Designing a minibinder against a Psychroflexus YceI-like protein

The surface this binder covers is made of loops, where phenylalanines and other hydrophobic side chains lie among charged and polar groups. It belongs to the target, a lipid/polyisoprenoid-binding YceI-like domain-containing protein from Psychroflexus. The binder has 63 residues and forms two helices. Every structure here, and every gain, loss or lack of effect, is computed rather than measured.

Target sequence: MKRKVINSLLVLSLIATAASCKSDKKTETSDVKETRETSSLASTYNVNLEQSKINWIGSKPAEQHKGQISLSESRLSVNEGELQGGDITIDMKTINVLDLEGQEKEDLENHLKGYANGKEDHFFNVNKYPEANFEITGVEHKEGQTLLSGNLTLKETSKNITFPVQVSMNEADDSLILTSKDIVLDRTEWGIKFMSKSFVENLGDKFIDDQMKIAFDLKAYKAE

Starting binder sequence: NNGMTPEEKREEMKLMIKLLTALIKTLLRKLSEAIENGASEEEIDEIYDDFEERLEVILGMFQ

A model of the two together, with the target as the first chain:
């Protein structure tokens, strides 16, 4: 009996491990959700702009590009040591490509921002949409994970997304660190369809992957 | 914009034609299949709406 139980657990564990190791699973999206009421006892934490960033990865069949985007004024709310809410503003003017140098870096940054003439809406059209936003709608503790939900606004579209985070707090300096692993998003859900094989047939290997990855890397300090 | 060489313009036009050709072939196939299967007017309108969306995506790629 004990040996059969062990063998069944090992088989289930191997299957779960293999499935877990194989996928960068697309994050589920839904329509926007209302924010929760913040407790009157909640403390505000101000996101430190120098110590915080959004990391991103975009892909083509033959190559990958990665970079960072800075934040602007952003806040988190904490009640009794638990993250409860927040509003994260992403400064799209700061899109920064890290794996390229010189003219190639400048060309890709200009294309992503929509600064190249005639290409304004290929990606982010930063002159029209200088900010993206993530508005926290919920925090849930489930199966040893902390799941963060929020309304992500890119360009004219908002969708609710949910993803695992690590939240750690340090009482010595009243700081909070919030990090995520890669969050896999389908850019076409926000209307970003340039070179998308979901909308354009016969691109061969010229397509740009619909999936893009972002990751939060935030440091915040308790406000007075 | 006029920053492109004549060769680059020709390659861009070839790509646009290739993509539009594939779109039109898919439209015609979907319409033919929908008619054969007795599709409603609403189902046929959806096929046209999808075609128009995909056409706008392709045209937006080339200005």
């Amino acid at each position: 009996m004990k040996r059969k139980v062990i063998n069944s657990l090992l088989v289930l564990s191997l299957i779960a491990t293999a499935a877990s190791c194989k996928s960068d699973k697309k994050t589920e999206t839904s329509d926007v959700k209302e924010t929760r009421e913040t407790s009157s006892l909640a403390s505000t934490y101000n996101v430190n702009l120098e110590q915080s960033k959004i990391n991103w990865i975009g892909s083509k069949p033959a190559e990958q590009h990665k970079g960072q985007i800075s934040l602007s004024e952003s806040r988190l709310s904490v009640n009794e040591g638990e993250l409860q809410g927040g509003d994260i503003t992403i400064d799209m003017k700061t899109i920064n490509v890290l794996d390229l140098e010189g003219q190639e870096k400048e060309d890709l940054e200009n294309h992503l921002k929509g600064y190249a003439n005639g290409k304004e809406d290929h990606f982010f059209n930063v002159n029209k949409y200088p900010e993206a936003n993530f508005e926290i709608t919920g925090v849930e503790h489930k199966e040893g994970q902390t799941l963060l939900s929020g309304n992500l606004t890119l360009k004219e579209t908002s969708k609710n997304i949910t993803f695992p985070v690590q939240v750690s707090m340090n009482e010595a300096d009243d700081s909070l660190i919030l990090t995520s692993k890669d969050i896999v998003l389908d850019r076409t859900e926000w209307g970003i369809k340039f070179m998308s094989k979901s909308f354009v047939e016969n691109l061969g290997d010229k397509f740009i992957d619909d999936q893009m990855k972002i990751a939060f890397d935030l440091k915040a300090y308790k406000a007075e | 914009n006029n920053g492109m060489t004549p060769e680059e313009k020709r390659e861009e036009m070839k790509l646009m034609i290739k993509l539009l050709t594939a779109l039109i072939k898919t439209l015609l196939r979907k319409l033919s299949e929908a008619i054969e299967n007795g599709a409603s007017e609403e189902e046929i309108d959806e096929i046209y709406d999808d075609f128009e969306e995909r056409l706008e995506v392709i045209l937006g790629m080339f200005q």

At the start, the binder's first helix lays Lys18, Leu19 and Thr26 along the target stretch from Val200 to Leu203. Its second helix uses Glu53, Arg54, Val57, Ile58 and Met61 to meet target residues between Lys193 and Val200, while Gly60 reaches the target's His122. Each trial makes substitutions in the working design, meaning the best binder so far, and is compared with it.

Trial 1. What happens on changing glutamate 53 to isoleucine and arginine 54 to aspartate? Both rest on the target's Phe199. Glu53 also forms a salt bridge with target Lys193, and Arg54 hydrogen-bonds to the target backbone at Ser198 and Phe199.

Prediction: The variant scores far below the working design and is dropped. It has no reliable placement on the target, plausibly because the new side chains can reproduce neither polar link.

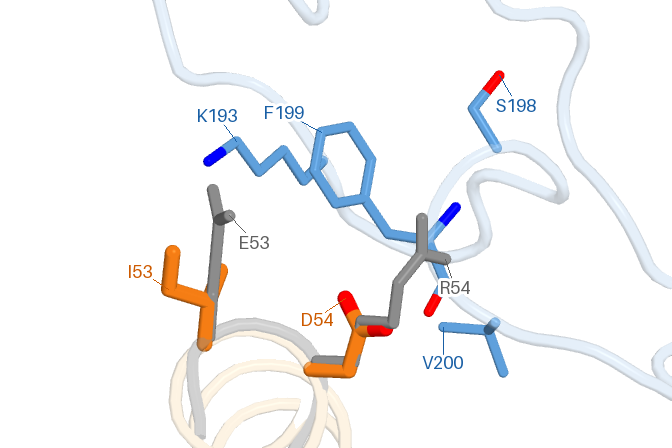
Glutamate 53 to isoleucine and arginine 54 to aspartate, overlaid on the earlier pose, with old side chains gray, new ones orange, and target Lys193, Ser198, Phe199 and Val200 blue. The close-ups each come from a single predicted structure, whose polar contacts are dashed; a bond that most other predictions lack is treated as absent in the text.

Trial 2. What does alanine 22 to serine do? Ala22, on the first helix, only grazes the target's Glu201 and Asn202.

Prediction: Predicted binding is improved, and Ser22 joins the working design. It hydrogen-bonds to target Asn202, so a small hydroxyl seems to supply a polar partner without crowding the loop.

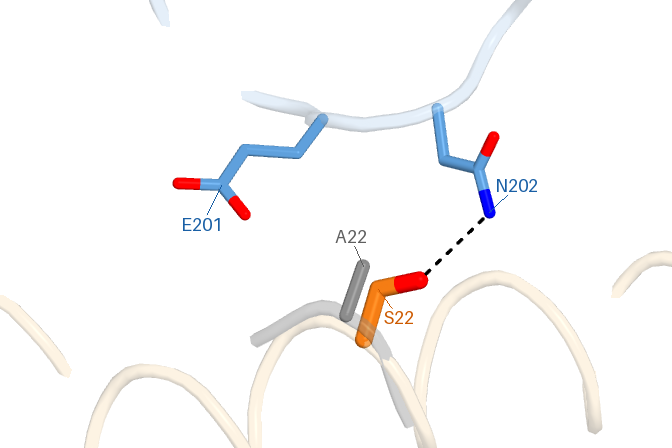
Alanine 22 to serine, beside target Glu201 and Asn202.

Trial 3. How does the binder respond to leucine 19 to phenylalanine with glutamate 53 to histidine? Leu19 lies against target Val200 and Leu203, while Glu53 pairs with target Lys193 and touches Phe199.

Prediction: The pair is predicted to be deleterious and is set aside. Phe19 keeps leucine's partners and adds target Asn202. His53 still meets Lys193 and Phe199, but a hydrogen bond replaces the salt bridge. The lost charge pairing, the bulkier ring at 19, or both could be responsible.

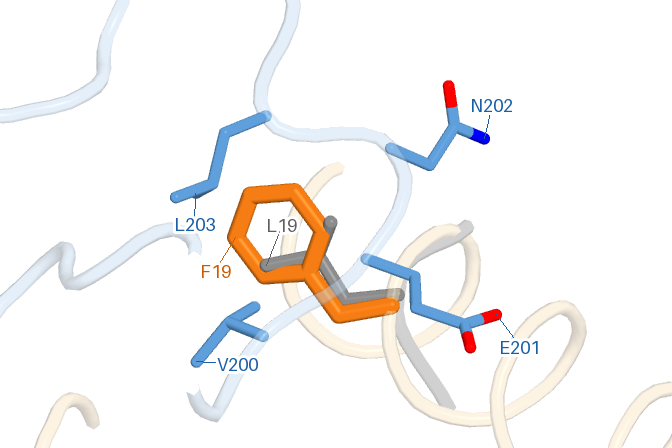
Leucine 19 to phenylalanine, with target Val200 through Leu203.

Trial 4. What follows from leucine 19 to valine with leucine 27 to phenylalanine? Leu19 contacts target Val200 and Leu203, whereas Leu27, further along the same helix, has no consistent target partner.

Prediction: This variant is predicted to bind better, and both substitutions are kept. Val19 holds the same hydrophobic partners, and Phe27 gains none. A compact side chain appears sufficient at 19, but the contacts do not explain the gain or show which substitution provides it.

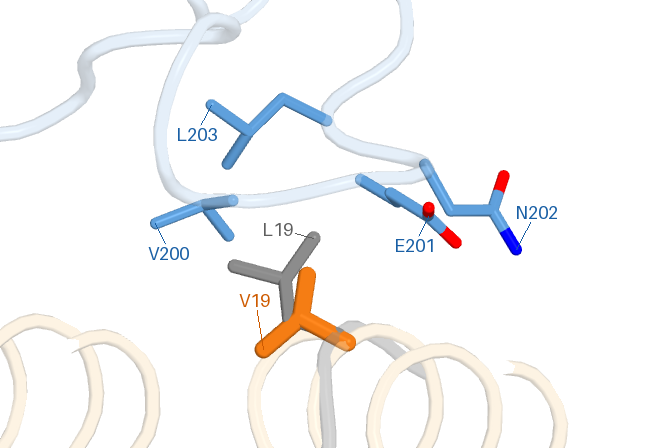
Leucine 19 to valine near target Val200 through Leu203, with the old binder overlaid on the new pose.

Trial 5. What is the effect of lysine 9 to glutamine? Lys9 sits early in the first helix, without a lasting target contact.

Prediction: Predicted binding is essentially unchanged, so Lys9 stays. Glutamine also remains out of contact, suggesting that this charge matters little to the interface.

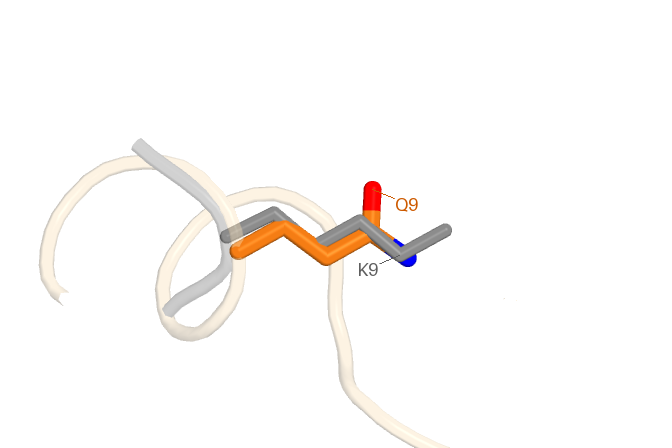
Lysine 9 to glutamine, with no target residue near enough to draw.

Trial 6. How does threonine 26 to tyrosine fare? Thr26 sits against the target's Glu201 and hydrogen-bonds to it.

Prediction: The substitution is predicted to be strongly deleterious, and Thr26 is retained. No dependable bound arrangement emerges. Tyrosine also has a hydroxyl, but carries it at the end of a large ring, probably too far out to replace threonine's.

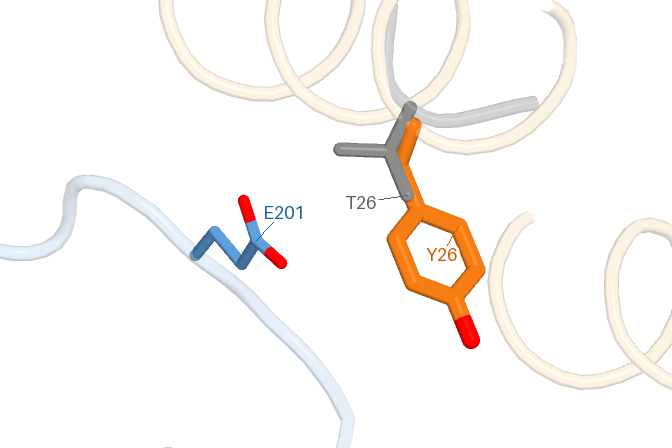
Threonine 26 to tyrosine, next to target Glu201.

Trial 7. What comes of arginine 54 to tyrosine with isoleucine 58 to threonine? Arg54 hydrogen-bonds to the backbone of target Ser198 and Phe199, and Ile58, a turn away, leans on target Val200.

Prediction: Predicted binding is greatly reduced, and neither substitution is kept. The binder's position becomes uncertain. Losing arginine's hydrogen-bond donors could be costly, as could placing a smaller, polar residue against Val200.

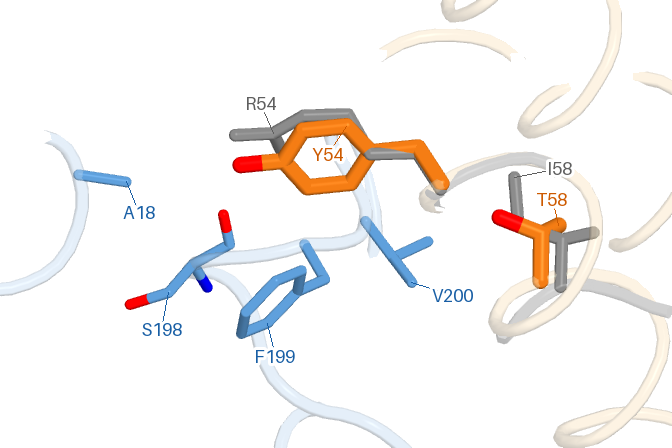
Arginine 54 to tyrosine and isoleucine 58 to threonine, overlaid on the earlier pose near target Ser198, Phe199 and Val200.

Trial 8. What does glutamate 41 to phenylalanine bring? Glu41 lies near the start of the second helix and has no regular contact with the target.

Prediction: The change is predicted to be neutral and is not adopted. Although the binder shifts on the target, the ring finds no stable partner, which may be why it adds nothing.

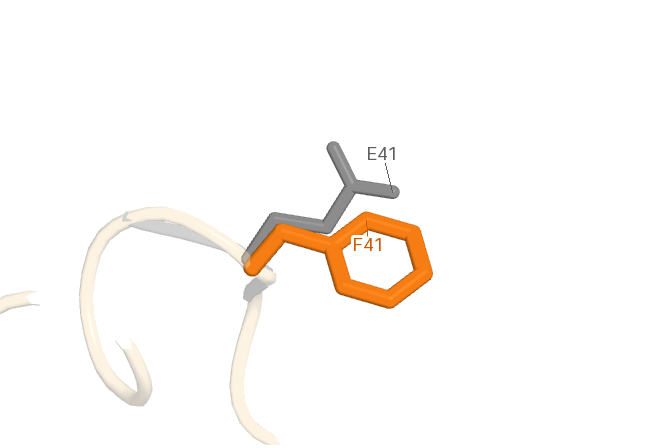
Glutamate 41 to phenylalanine, with the old binder overlaid on the new pose and no target residue close enough to show.

Trial 9. Does tyrosine 48 to phenylalanine make a difference? Tyr48, on the second helix, makes no sustained target contact.

Prediction: The variant scores about level with the working design, which keeps Tyr48. Phe48 does not engage the target either, so the hydroxyl appears dispensable.

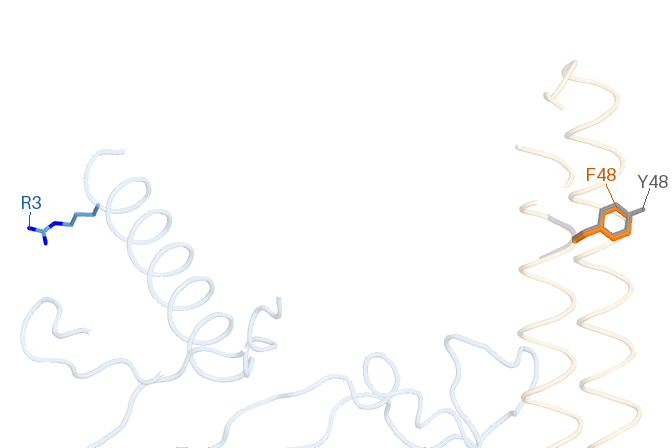
Tyrosine 48 to phenylalanine, with target Arg3.

Trial 10. What about aspartate 45 to tyrosine? Asp45, a turn before Tyr48, also lacks a consistent partner on the target.

Prediction: Predicted binding is about the same, and Asp45 remains. The larger side chain forms no lasting contact, suggesting that this position lies outside the binding surface.

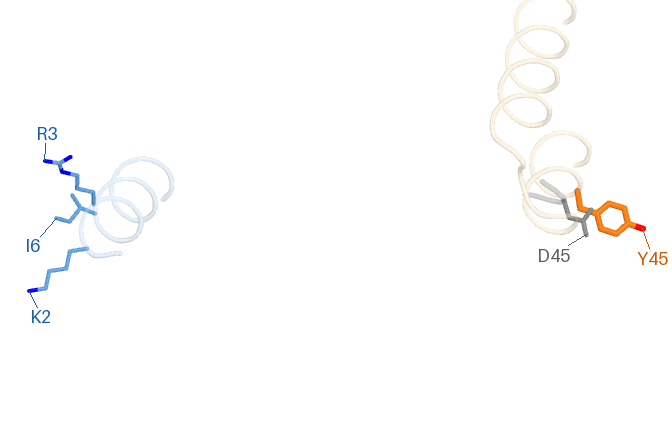
Aspartate 45 to tyrosine, with target Lys2, Arg3 and Ile6.

Trial 11. What results from glutamate 52 to alanine with valine 57 to alanine? Glu52 has no stable target contact, while Val57 nestles against the target's Lys193 and Phe199.

Prediction: The variant is predicted to bind far worse and is discarded. It cannot be placed on the target with confidence. Trimming Val57 may leave a gap in the hydrophobic packing, although a contribution from losing Glu52 cannot be excluded.

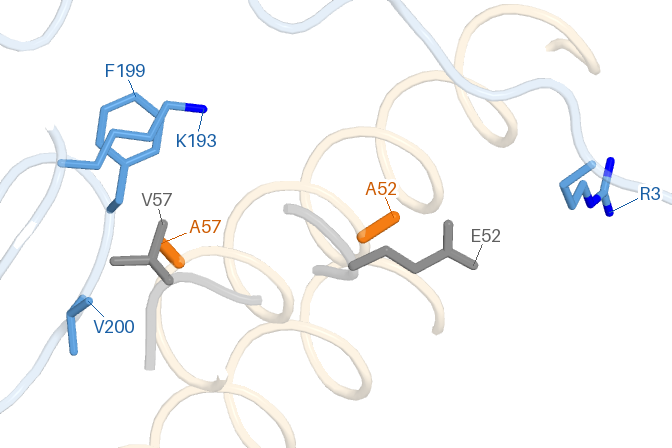
Glutamate 52 to alanine and valine 57 to alanine, with target Arg3, Lys193, Phe199 and Val200.

Trial 12. How do leucine 23 to alanine and glycine 60 to methionine act together? Leu23, on the first helix, has no regular target partner. Gly60, late in the second, makes a backbone hydrogen bond to target His122.

Prediction: The pair is predicted to be beneficial, and both substitutions enter the working design. The binder shifts, and Met60 keeps the backbone bond while settling against target Asp121, His122 and Phe194. Ala23 stays out of contact. The added packing is a likely reason, though the smaller residue at 23 may also contribute.

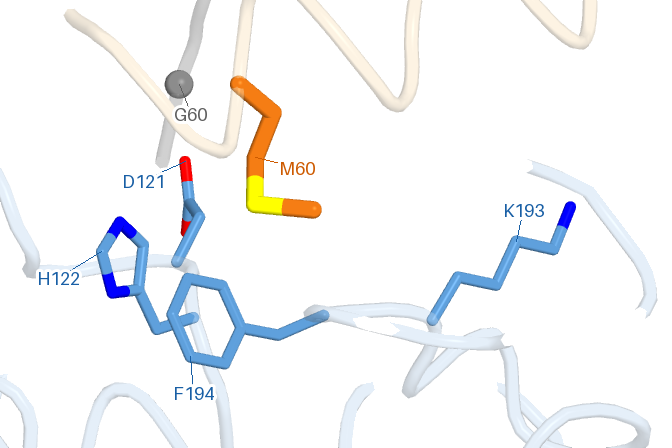
Glycine 60 to methionine, among target Asp121, His122, Lys193 and Phe194.

Trial 13. What happens with methionine 60 to isoleucine? Met60 touches target Asp121, His122 and Phe194, alongside its backbone bond to His122.

Prediction: Predicted binding is reduced, so Met60 stays. Ile60 keeps the backbone bond and the Asp121 contact but no longer lies against His122 or Phe194. A shorter, branched side chain seems unable to reach these aromatic residues as flexible methionine does.

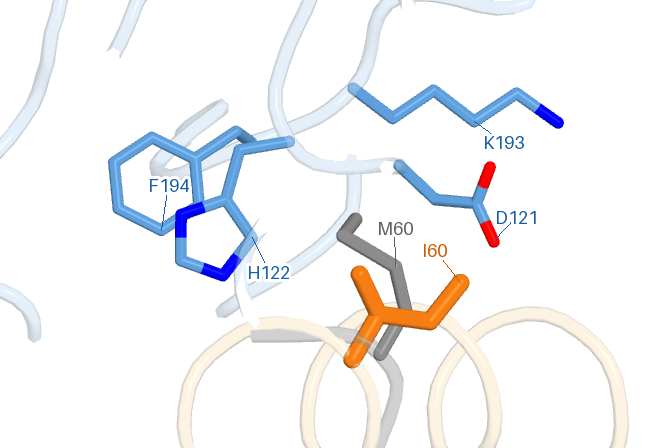
Methionine 60 to isoleucine, with target Asp121, His122, Lys193 and Phe194.

Trial 14. What is the effect of lysine 18 to proline with glutamine 63 to aspartate? Lys18 rests on target Asn202, and Gln63, at the binder's tail, just brushes target Gly118.

Prediction: The variant scores far below the working design and is rejected. Pro18 makes a backbone hydrogen bond to Asn202, and Asp63 skims target Gly118 and His122. Binder Met61 gains target Leu203, but Thr26 loses its packing against target Glu201, as does Met60 against target Asp121. Proline may distort the first helix, and the added negative charge may be unwelcome near Asp121.

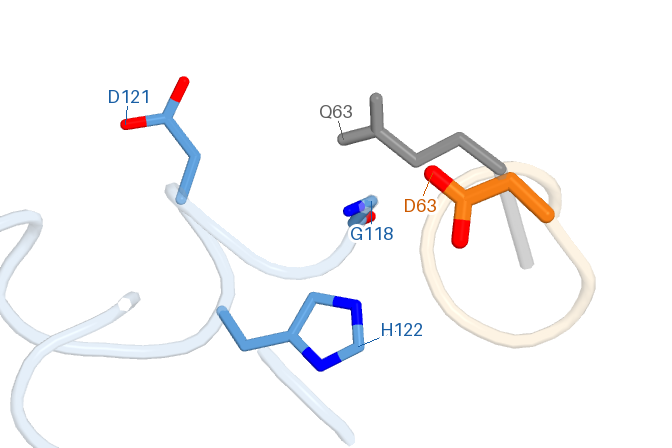
Glutamine 63 to aspartate, near target Gly118, Asp121 and His122.

Trial 15. How does lysine 18 to histidine fare alongside methionine 60 to aspartate? Lys18 contacts target Asn202, and Met60 spans target Asp121, His122 and Phe194.

Prediction: Together they are predicted to be strongly deleterious, and neither is carried forward. His18 still meets Asn202, but Asp60 retains only the backbone bond to His122. The binder shifts, bringing Ser22 against target Asn202 and costing Val57 a contact with target Val200. Lost packing at 60 and repulsion from Asp121 are plausible causes, though His18 is not tested alone.

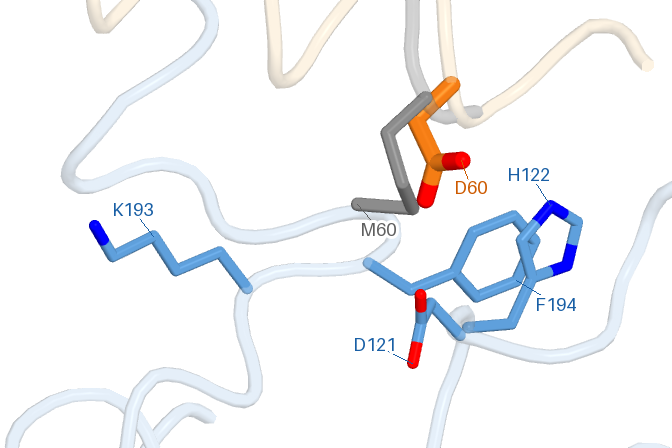
Methionine 60 to aspartate, beside target Asp121, His122, Lys193 and Phe194.

Trial 16. What does glutamine 63 to glutamate do? Gln63 has only a glancing contact with target Gly118.

Prediction: This variant is predicted to bind worse, and Gln63 is retained. Glu63 touches Gly118 just as lightly, while binder Met60 loses target Asp121 and Met61 gains target Leu203. Both changes also accompany Asp63 in trial 14, suggesting that an acidic tail disturbs the fit near Asp121.

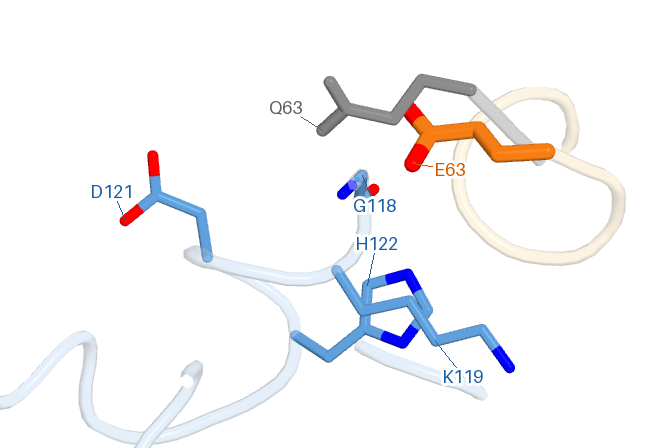
Glutamine 63 to glutamate, with target Gly118, Lys119, Asp121 and His122.

Trial 17. What follows from serine 22 to leucine with tyrosine 48 to isoleucine? Ser22 hydrogen-bonds to target Asn202, while Tyr48 has no lasting target contact.

Prediction: Predicted binding is sharply reduced, and the pair is dropped. Leu22 presses against target Glu201 and Asn202 without the hydrogen bond, and Ile48 finds no partner. Binder Met61 gains target Leu203, but Lys18 leaves Asn202, and Thr26 loses both its bond and its packing with Glu201. Leucine's bulk probably pushes the loop away from these neighbours, although Ile48 may share the responsibility.

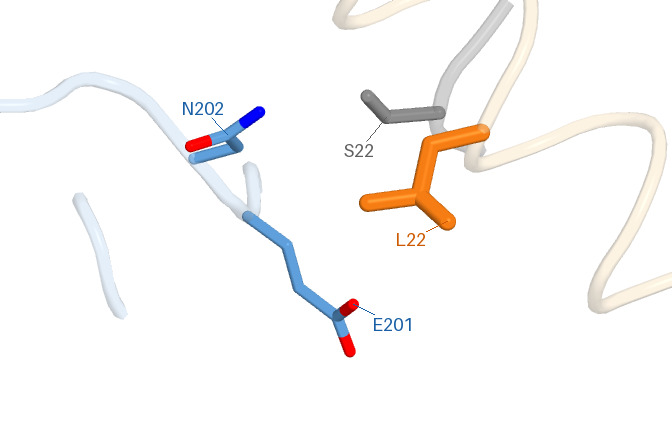
Serine 22 to leucine, next to target Glu201 and Asn202.

Trial 18. How does the binder respond to threonine 26 to valine? Thr26 lies against target Glu201 and shares a hydrogen bond with it.

Prediction: The variant scores far below the working design, so Thr26 stays. Val26 hardly reaches Glu201, the binder shifts, and Met60 loses contact with target Asp121. Valine is close to threonine in shape but has a methyl in place of the hydroxyl, which points to the hydrogen bond as the important feature.

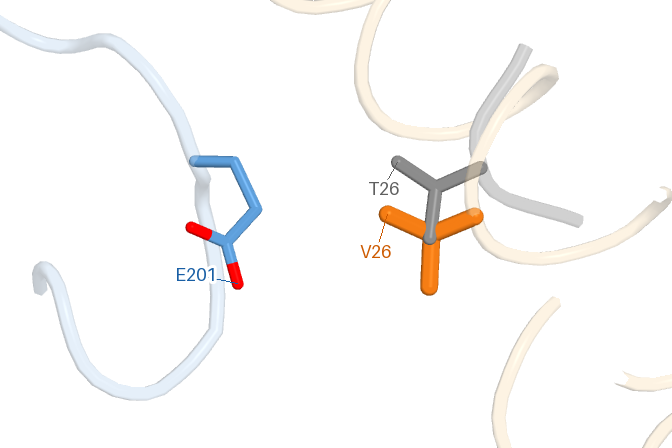
Threonine 26 to valine, beside target Glu201.

The best design overall is the one from trial 12. It carries leucine 19 to valine, alanine 22 to serine, leucine 23 to alanine, leucine 27 to phenylalanine and glycine 60 to methionine. It is predicted to bind far better than the starting design, and its interface is modelled with confidence.

Final binder sequence: NNGMTPEEKREEMKLMIKVLTSAIKTFLRKLSEAIENGASEEEIDEIYDDFEERLEVILMMFQ

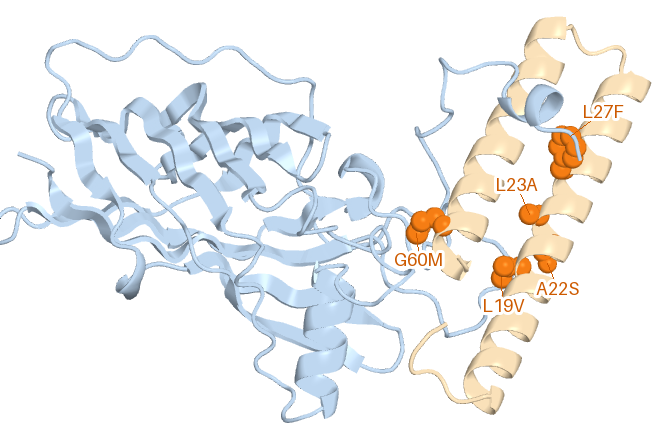
The whole final complex, with the target pale blue, the binder pale orange, and side chains that differ from the start as orange spheres.

On the binder's first helix, the predictions favor small hydroxyl-bearing side chains facing the target's polar residues: Ser22 for Asn202 and Thr26 for Glu201. Beside them, a compact hydrophobic residue at 19 suffices to cover target Val200 and Leu203. Binder Lys18 rests on target Asn202, and Leu15, which is never varied, meets target Lys206.

On the second helix, they favor a long, flexible, hydrophobic side chain at 60, where methionine reaches target Asp121, His122 and Phe194. They also favor keeping Glu53 opposite target Lys193, Arg54 on the target backbone at Ser198 and Phe199, and Val57 and Ile58 over target Phe199 and Val200, although these four are tested only in paired substitutions. Binder Met61, also never varied, extends the hydrophobic cover across target Phe194, Met195 and Val200.

The predictions weigh against removing or displacing the hydroxyl at 26, a shorter branched residue at 60, and an acid at 63. Paired substitutions also suggest avoiding bulk at 22, proline at 18 and an acid at 60. The single substitutions tried away from the interface, at 9, 41, 45 and 48, leave predicted binding about where it was.